A glutamate on a strand, with a serine, a histidine and a tyrosine of the starting antibody Fv gathered around it, was the most distinctive residue of this site. The target was a glyoxalase/bleomycin resistance protein/dioxygenase from Limnobacter. Nothing was assayed, so every structure and effect on binding here is a model's prediction.

Target: MTEPIMKRPEIMCSYLNFDGNCEEAMAAYADALDGELECCMYFEGSDAENHVPDHWHGKVLHAQLKIGPWTLMACDAPPGMYTKPQGMHVQITVDNAADAEKIYAALSKGGTVTMKLERTFWAERFGMWVDRFGIPWMINFQGDVQ

Starting Fv: VH: QVQLKQSDAELVKPGASVKISCKASGYLFPNASAHWVKQKPEQGLDWIGYIYSSGVLVKYNEKFKDKVTLTADKSSSTASMHLNSLTSEDSAVYFCKRTFFYLEYWGQGTTLTVSS VL: DILMTQSHKFMSTSVGDRVSITCKASQDIRKELAWYQQKPGRSPKVLIYSASKRHTGVPDRFTGSGSGTDFTLTISNVQSEDLTDYFCQQSFSLPLTFGVGTKLELK

Co-folded model of the target and the binder:
């Protein structure tokens, strides 16, 4: 009897942690990337309500963002469990310079640019930043780099 | 059970403004986008835009952005669409649609007739 | 804007038949497509989302298939209540866009 072939995952995406501003962050991402929040569930009224302090009841238990075929998920980490993300980036690839400039301008505003969006030896546009909510991003438009 | 009730049919004069409302009732509707769709007789559907229930995010189809303003009142579970400077081209049935994950709920539609 | 084309505005069929309604996107939309049914004087009702996933309460005789640019809604064992309008809608990018619809009629 042959072993069954493992089915590919239906979704593979980053799960982002925030320190209380998840809803604002995910809405900003939806705006910048022309996406939509598929859900935004709070601790209040959930089975997890009694596992967080009262002041955390209005925070996000789980949010899911859809951008065309792509998904990002996130929550507000319970108090004491938040760690600022490091050593990773949410990566965006686009097929034109105008989209790269638009997304970079929108998502880097109020954050810290770590590589200015410009031409590199591998890309017509490449940039890296940490956004105002603490998430590191990178964007790449390869184009016809010589 | 979630239900969306839209405001009643409107008969208005050219140049006027109108507000069409869409109120959710039933089970919880805490964070849902409200989408608006225009349907003229014998024609397809046009997506107008959406508003996130907290009001922090609004997206418009460019062809409607000067005609339509979307608002939301989370406390009353009501999304509203304001149409300005009405002409006969605005006569249509307008639907609201609200989503939560893959769940999708439609209002009954509101018929707008712009007549001199 | 992504143009959604339903090549047949009208299709004739008989109760008990199998019919397939097609929808073509002007660019690759992967599986970001929904099928709607709309009866006269009623609001649209979602049948299929993500190209092939049946919405809750939709009978098994409705199936969706396709990806990329070419999509099909198949109705097996057509019932008299199925003789109405069907639209596709893409959710790959804003603005969201719809096909003009296909009306399924009794032959």
């Amino acid at each position: 009897m042959t072993e069954p072939i493992m089915k590919r995952p239906e979704i593979m995406c980053s799960y982002l942690n925030f320190d209380g501003n998840c809803e604002e962050a995910m809405a900003a991402y939806a705006d910048a990337l022309d996406g939509e929040l598929e859900c935004c569930m709070y601790f209040e009224g959930s089975d997890a309500e009694n596992h967080v302090p009262d002041h955390w009841h209005g925070k996000v238990l789980h949010a899911q963002l859809k951008i065309g075929p792509w998904t990002l998920m996130a929550c507000d980490a319970p108090p004491g469990m938040y760690t600022k993300p490091q050593g990773m980036h949410v990566q965006i690839t686009v097929d034109n310079a105008a989209d790269a400039e638009k997304i970079y301008a929108a998502l880097s505003k109020g954050g810290t640019v770590t590589m200015k969006l410009e031409r590199t030896f591998w890309a017509e546009r490449f940039g890296m930043w940490v956004d105002r909510f603490g998430i590191p991003w990178m964007i790449n438009f390869q184009g016809d780099v010589q | 059970q979630v239900q969306l009730k839209q405001s009643d049919a409107e008969l208005v004069k050219p140049g006027a403004s109108v507000k069409i409302s869409c109120k959710a009732s039933g089970y919880l509707f805490p964070n849902a986008s409200a989408h608006w769709v225009k349907q003229k007789p014998e024609q397809g559907l046009d997506w107008i835009g959406y508003i996130y229930s907290s009001g922090v995010l609004v997206k418009y189809n460019e062809k409607f952005k000067d005609k339509v303003t979307l608002t939301a009142d989370k406390s009353s579970s009501t999304a509203s669409m304001h149409l300005n400077s009405l002409t006969s081209e605005d006569s249509a049935v307008y639907f609201c649609k609200r989503t939560f994950f893959y769940l999708e709920y439609w209002g009954q539609g509101t018929t707008l007739t712009v007549s001199s | 804007d992504i143009l959604m084309t339903q090549s047949h505005k009208f299709m004739s069929t008989s109760v008990g038949d199998r019919v397939s309604i097609t929808c073509k996107a002007s660019q690759d939309i992967r599986k970001e497509l929904a099928w709607y049914q709309q009866k006269p004087g009623r609001s649209p009702k979602v049948l299929i989302y993500s190209a092939s996933k049946r919405h809750t309460g939709v009978p098994d005789r409705f199936t969706g298939s396709g990806s990329g640019t070419d999509f099909t809604l198949t109705i097996s064992n057509v019932q008299s209540e199925d003789l109405t309008d069907y639209f596709c809608q893409q959710s790959f990018s804003l603005p969201l866009t719809f096909g003009v619809g296909t009306k399924l009629e009794l032959k």

Numbering is sequential along each chain. Binder residues carry VH or VL, and unprefixed ones, like that glutamate, E36, are the target's. Each variant was built on and compared with the best design so far, called the reference.

## Round 1

VH H35F + VH Y52F was a predicted loss for binding. The phenylalanines still touched E36 and E23, respectively, but could not hydrogen-bond to them. VH S54 picked up a bond to E23, yet leaving greasy rings against carboxylates probably cost more.

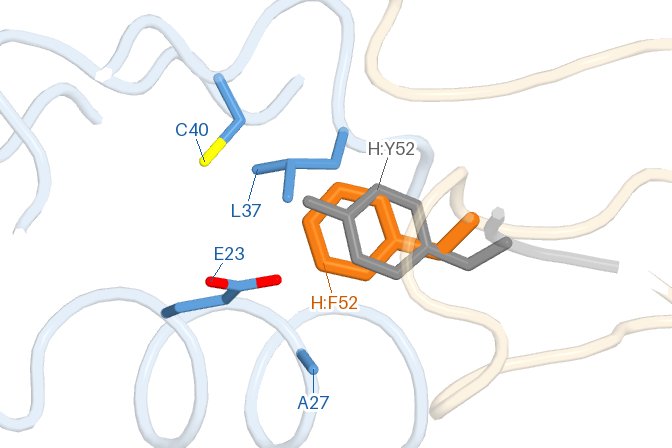
VH Y52F near target E23, A27, L37 and C40, with the old side chain gray, the new one orange and target residues blue. The close-ups each come from a single predicted structure, whose polar contacts are dashed; the text follows the consensus of the predictions, so the two can differ.

## Round 2

What VH Y50W + VL L94I did to predicted binding was reduce it sharply. VH Y50 had bonded to the G35 backbone and leaned on E36, while VL L94 touched D34. Tryptophan lacks that hydroxyl, but the variant could not be placed reliably, so the cause stayed uncertain.

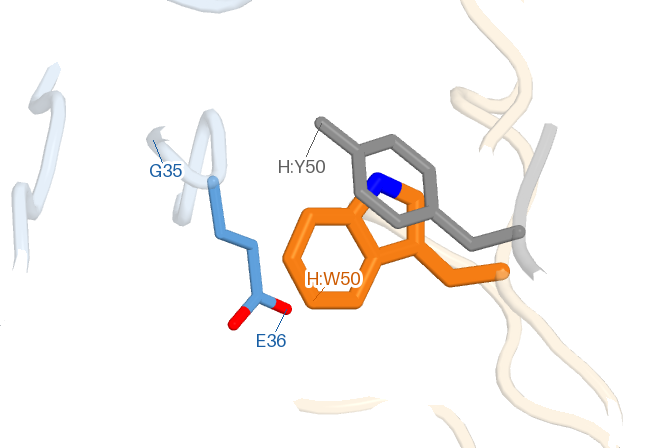
VH Y50W near target G35 and E36.

## Round 3

Checked in silico, VH N31S + VL F92L looked like a major downgrade. VH N31 in CDR-H1 had hydrogen-bonded to Y42 and the C40 backbone, and VL F92 in CDR-L3 had rested on P69. Smaller side chains may have fallen short, though no dependable complex emerged to show it.

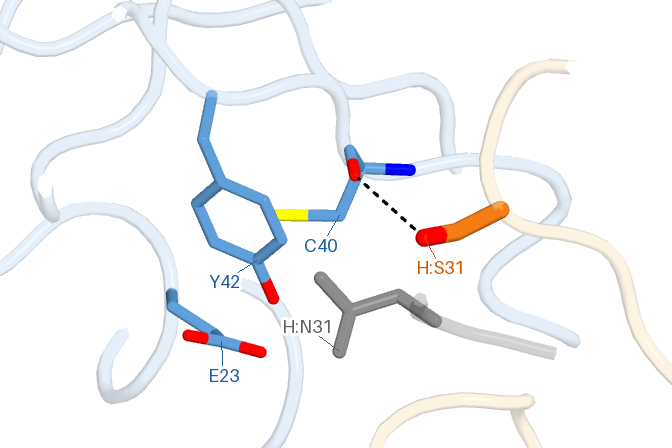
VH N31S near target E23, C40 and Y42.

## Round 4

VH N31M + VH L57Y rendered the binder much less potent in the prediction. Methionine gave up the polar amide beside C40 and Y42, and tyrosine added bulk where VH L57 had met D31. The binding mode became uncertain, and neither substitution could be singled out.

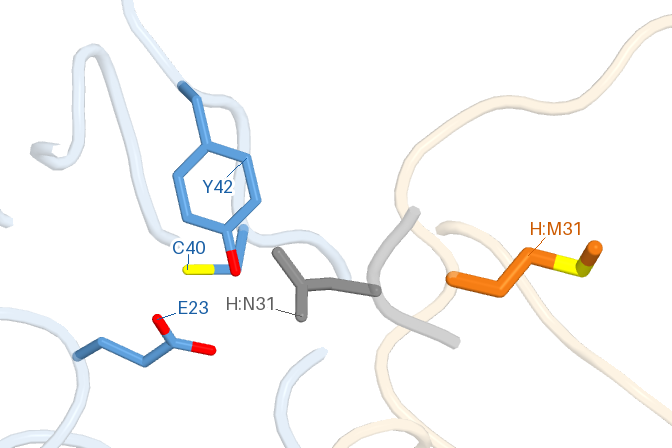
VH N31M, laid onto the earlier design's pose, near target E23, C40 and Y42.

## Round 5

VH N31M + VH F101T was a computed loss for binding. VH F101 in CDR-H3 had covered C39, M41 and Q64 while its backbone bonded to that of E38. Threonine offers far less surface, but the amide at VH 31 was also gone, and the modelled placement was unreliable.

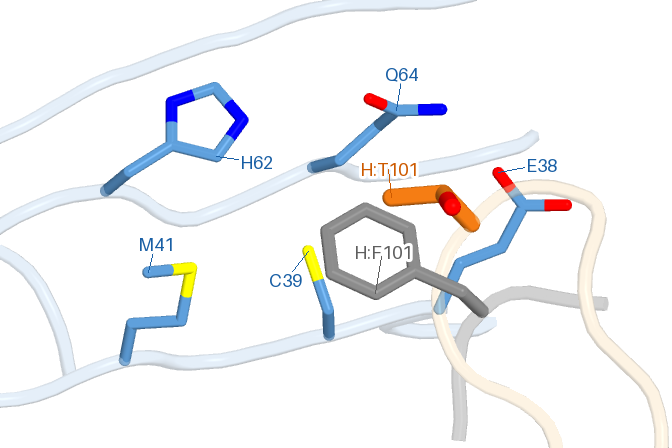
VH F101T near target E38, C39, M41, H62 and Q64.

## Round 6

The modelled effect of VH F101I + VL L94V was to cut binding steeply, again without a trustworthy structure. Isoleucine is hydrophobic but branched, perhaps a poor stand-in for a flat ring over C39, M41 and Q64. Valine also shortened the side chain facing D34.

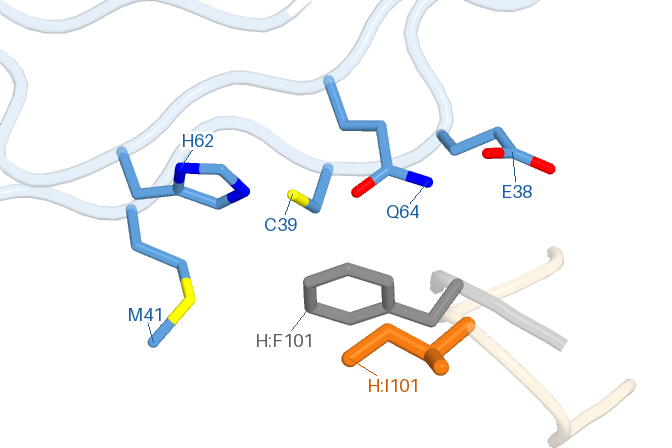
VH F101I, laid onto the earlier design's pose, near target E38, C39, M41, H62 and Q64.

## Round 7

VH Y52L + VH S54H looked, in silico, like a severe downgrade. VH Y52 had touched L37 and bonded to E23, which VH S54 only grazed. The pair removed both hydroxyls from this part of CDR-H2, possibly leaving E23 without a well-placed partner, although the resulting geometry was unresolved.

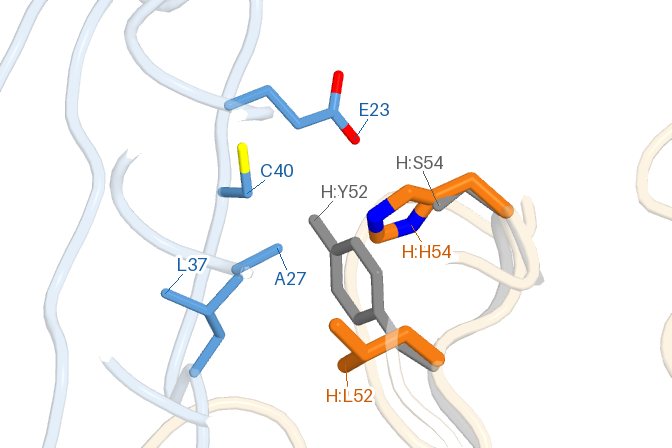
VH Y52L + VH S54H, laid onto the earlier design's pose, near target E23, A27, L37 and C40.

## Round 8

VH V56I + VL L94F made the binder more potent in the model and became the reference. Isoleucine settled against helical A27, which valine had only brushed, and phenylalanine extended the D34 contact to G35. Alanine and glycine leave room for a larger partner, and filling it apparently outweighed VH K59 losing its salt bridge and backbone-directed bond to D31.

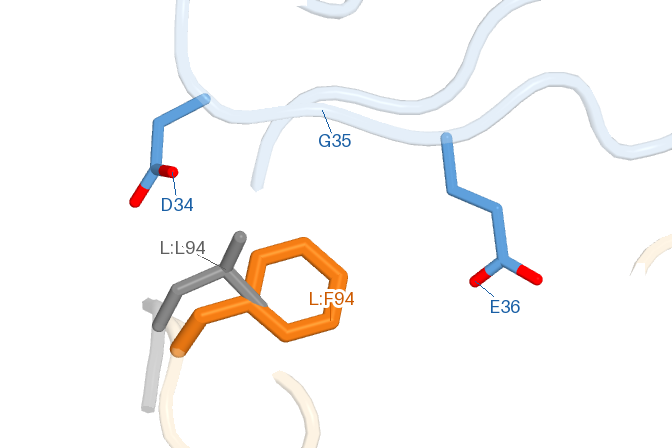
VL L94F near target D34, G35 and E36.

## Round 9

VH A32S + VL R30F was a predicted gain for binding and was carried forward. Neither residue at VH 32 held a steady target contact. In CDR-L1, VL F30 met P69 and W70 just as arginine had. An aromatic plausibly suits those rings better, but the contacts alone did not explain the gain.

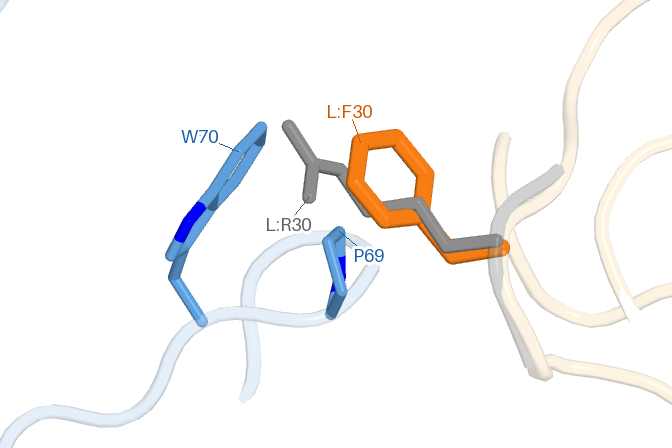
VL R30F near target P69 and W70.

## Round 10

What VL E32R + VL S91P did to computed binding was lower it greatly. VL E32 had formed a salt bridge with K66. Arginine bonded to the G68 backbone but put a positive charge beside that lysine, a likely source of repulsion. Proline lost the serine's faint touch on G68 and may also have strained CDR-L3.

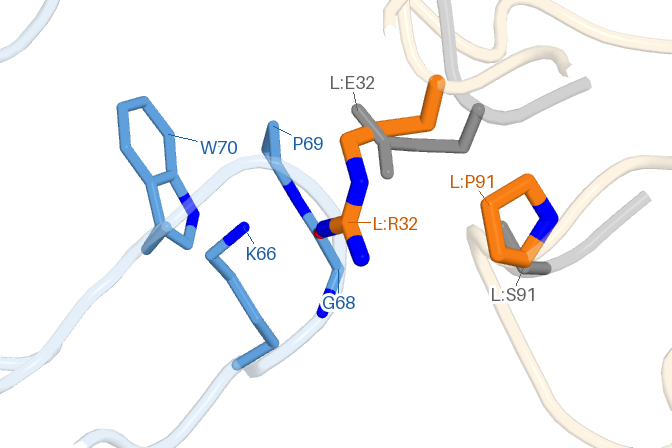
VL E32R + VL S91P near target K66, G68, P69 and W70.

## Round 11

Modelled together, VH F29Y + VL F94V looked like a downgrade. VH F29 had lain against M41, a contact tyrosine did not hold. VL F94 had spanned D34, G35 and E36, whereas valine reached only D34. VH K59 recovered its bonds to D31, seemingly too little to offset the lost coverage.

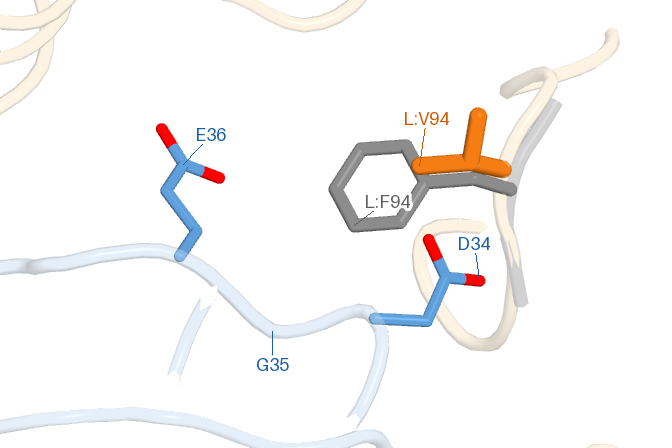
VL F94V near target D34, G35 and E36.

## Round 12

VH Y52T + VL L96Y rendered the binder more potent by prediction, and both were kept. Threonine held on to L37 but gave up C40 and the E23 hydrogen bond, which VH S54 took over. VL Y96 touched and bonded to E36, where leucine had made no steady contact.

VH Y50 also switched its bond from the G35 backbone to that of L37, while the VH S33 bond to E36 and the VH N31 bond to Y42 disappeared. The new tyrosine may have driven the gain, but it was never tried alone.

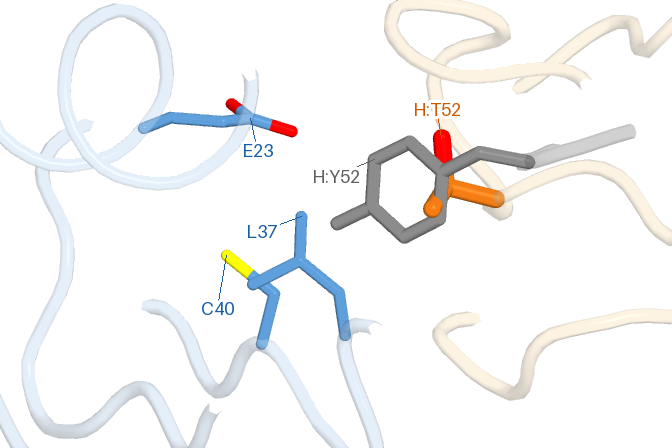
VH Y52T near target E23, L37 and C40.

## Round 13

VH S54V + VL S91Y was a large predicted loss for binding. Valine could not replace the serine's hydrogen bond to E23, now probably more important with VH Y52 gone. VL Y91 kept the backbone bond to K66 and pressed against it, while VL E32 lost close contact with K66 and G68, so crowding may have contributed.

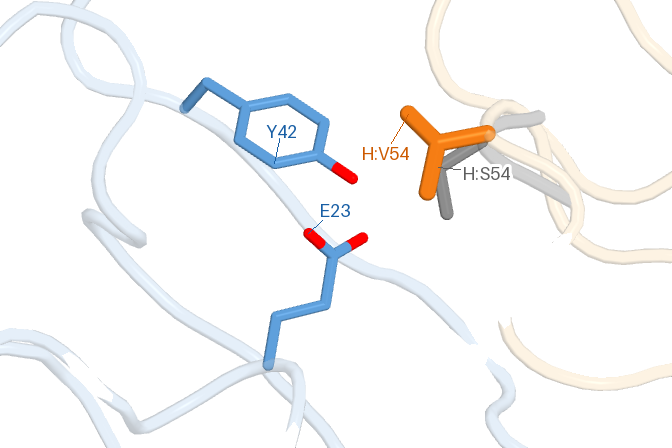
VH S54V near target E23 and Y42.

## Round 14

What VH T99S + VL S91R did to modelled binding was essentially nothing, so the reference stayed. Serine, like threonine, only skimmed E36 and E38. VL 91 still bonded to K66 through its backbone, which may explain why a flexible arginine was tolerated.

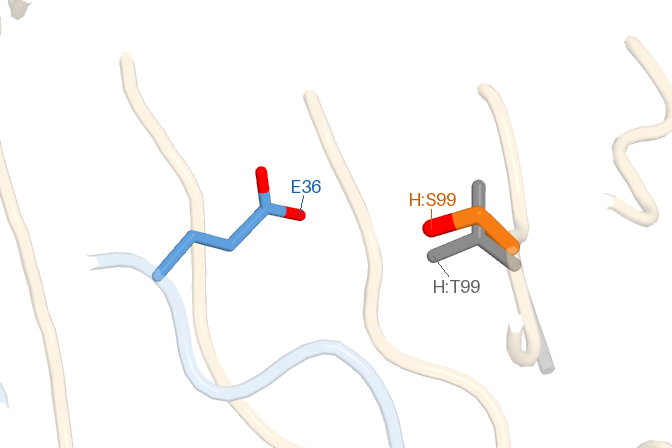
VH T99S near target E36.

## Round 15

Checked in silico, VH P30M + VH L57V looked like an upgrade and became the reference. Valine sat against A27, which leucine had only grazed. VH 30 had no steady target contact before or after, but nearby VH Y27 gained M41, G45 and a bond to the Y42 backbone. Removing proline perhaps let CDR-H1 relax toward the target, compensating for lost contacts that included VH F101 with C39 and the VH K59 salt bridge to D31.

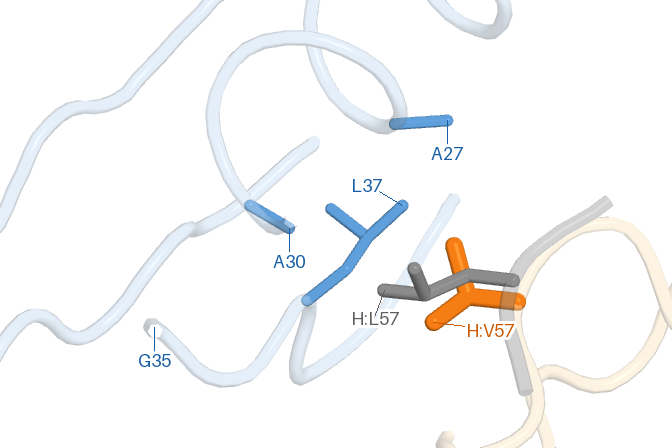
VH L57V near target A27, A30, G35 and L37.

## Round 16

VH S33G + VH F101N left the binder far less potent in the prediction. VH S33 had hydrogen-bonded to the backbones of L37 and E38, whereas glycine merely brushed L37. Asparagine lost the ring's firm contact with Q64. The Fv shifted, regaining D31 but losing the VH Y27 contacts, which suggests that one or both residues had helped seat it.

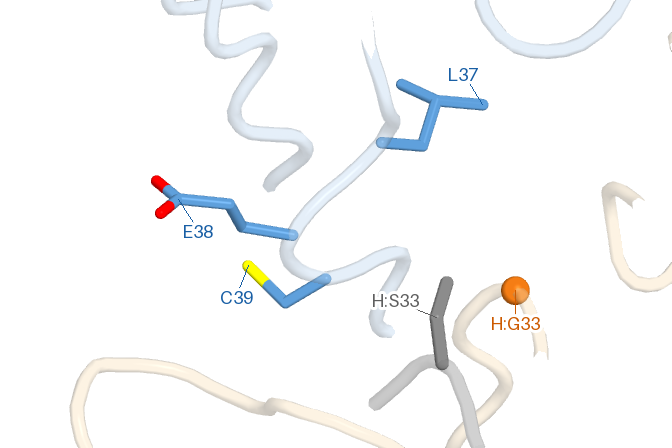
VH S33G near target L37, E38 and C39.

## The best design

The round 15 design was best overall, with far better predicted binding than the start and a confidently modelled interface. It carried VH P30M + VH A32S + VH Y52T + VH V56I + VH L57V and VL R30F + VL L94F + VL L96Y.

Final Fv: VH: QVQLKQSDAELVKPGASVKISCKASGYLFMNSSAHWVKQKPEQGLDWIGYITSSGIVVKYNEKFKDKVTLTADKSSSTASMHLNSLTSEDSAVYFCKRTFFYLEYWGQGTTLTVSS VL: DILMTQSHKFMSTSVGDRVSITCKASQDIFKELAWYQQKPGRSPKVLIYSASKRHTGVPDRFTGSGSGTDFTLTISNVQSEDLTDYFCQQSFSFPYTFGVGTKLELK

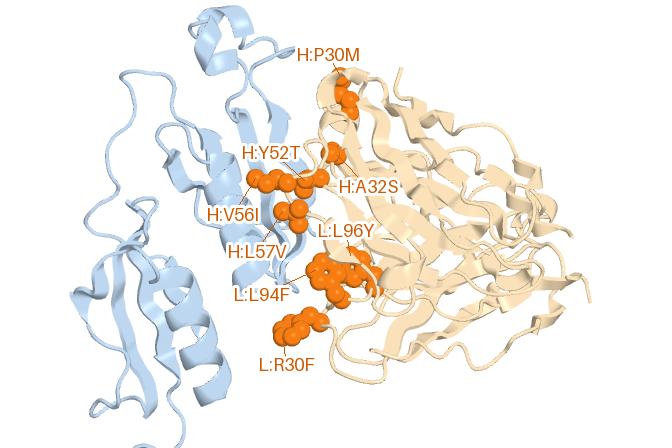
The whole final complex, with the target pale blue, the binder pale orange and side chains that differ from the start as orange spheres.

## What this target wants

The predictions favored hydrogen-bond donors facing the acidic residues: VH H35 and VL Y96 for E36, and VH S54 for E23 once VH 52 was a small threonine. Along the L37 to C40 strand, they favored VH N31, VH S33 and VH Y50 bonding to the target's backbone. The best design also retained complementary charges, pairing VL E32 with K66, VH K59 with D34 and VL K53 with E10.

Around that polar center, the model preferred aromatics: VL F94 over D34 to E36, VL F30 and VL F92 on P69, VH F100 over C39 and M41, VH F101 on Q64, and VH Y27 by M41 and G45. Compact aliphatics at VH 56 and VH 57 suited A27.

The predictions argued against stripping donors from E23 or E36, putting a positive charge at VL 32, replacing VH N31, or shrinking the rings at VH 101 and VL 94. Since every substitution was tried in a pair, these preferences remain inferences about individual positions.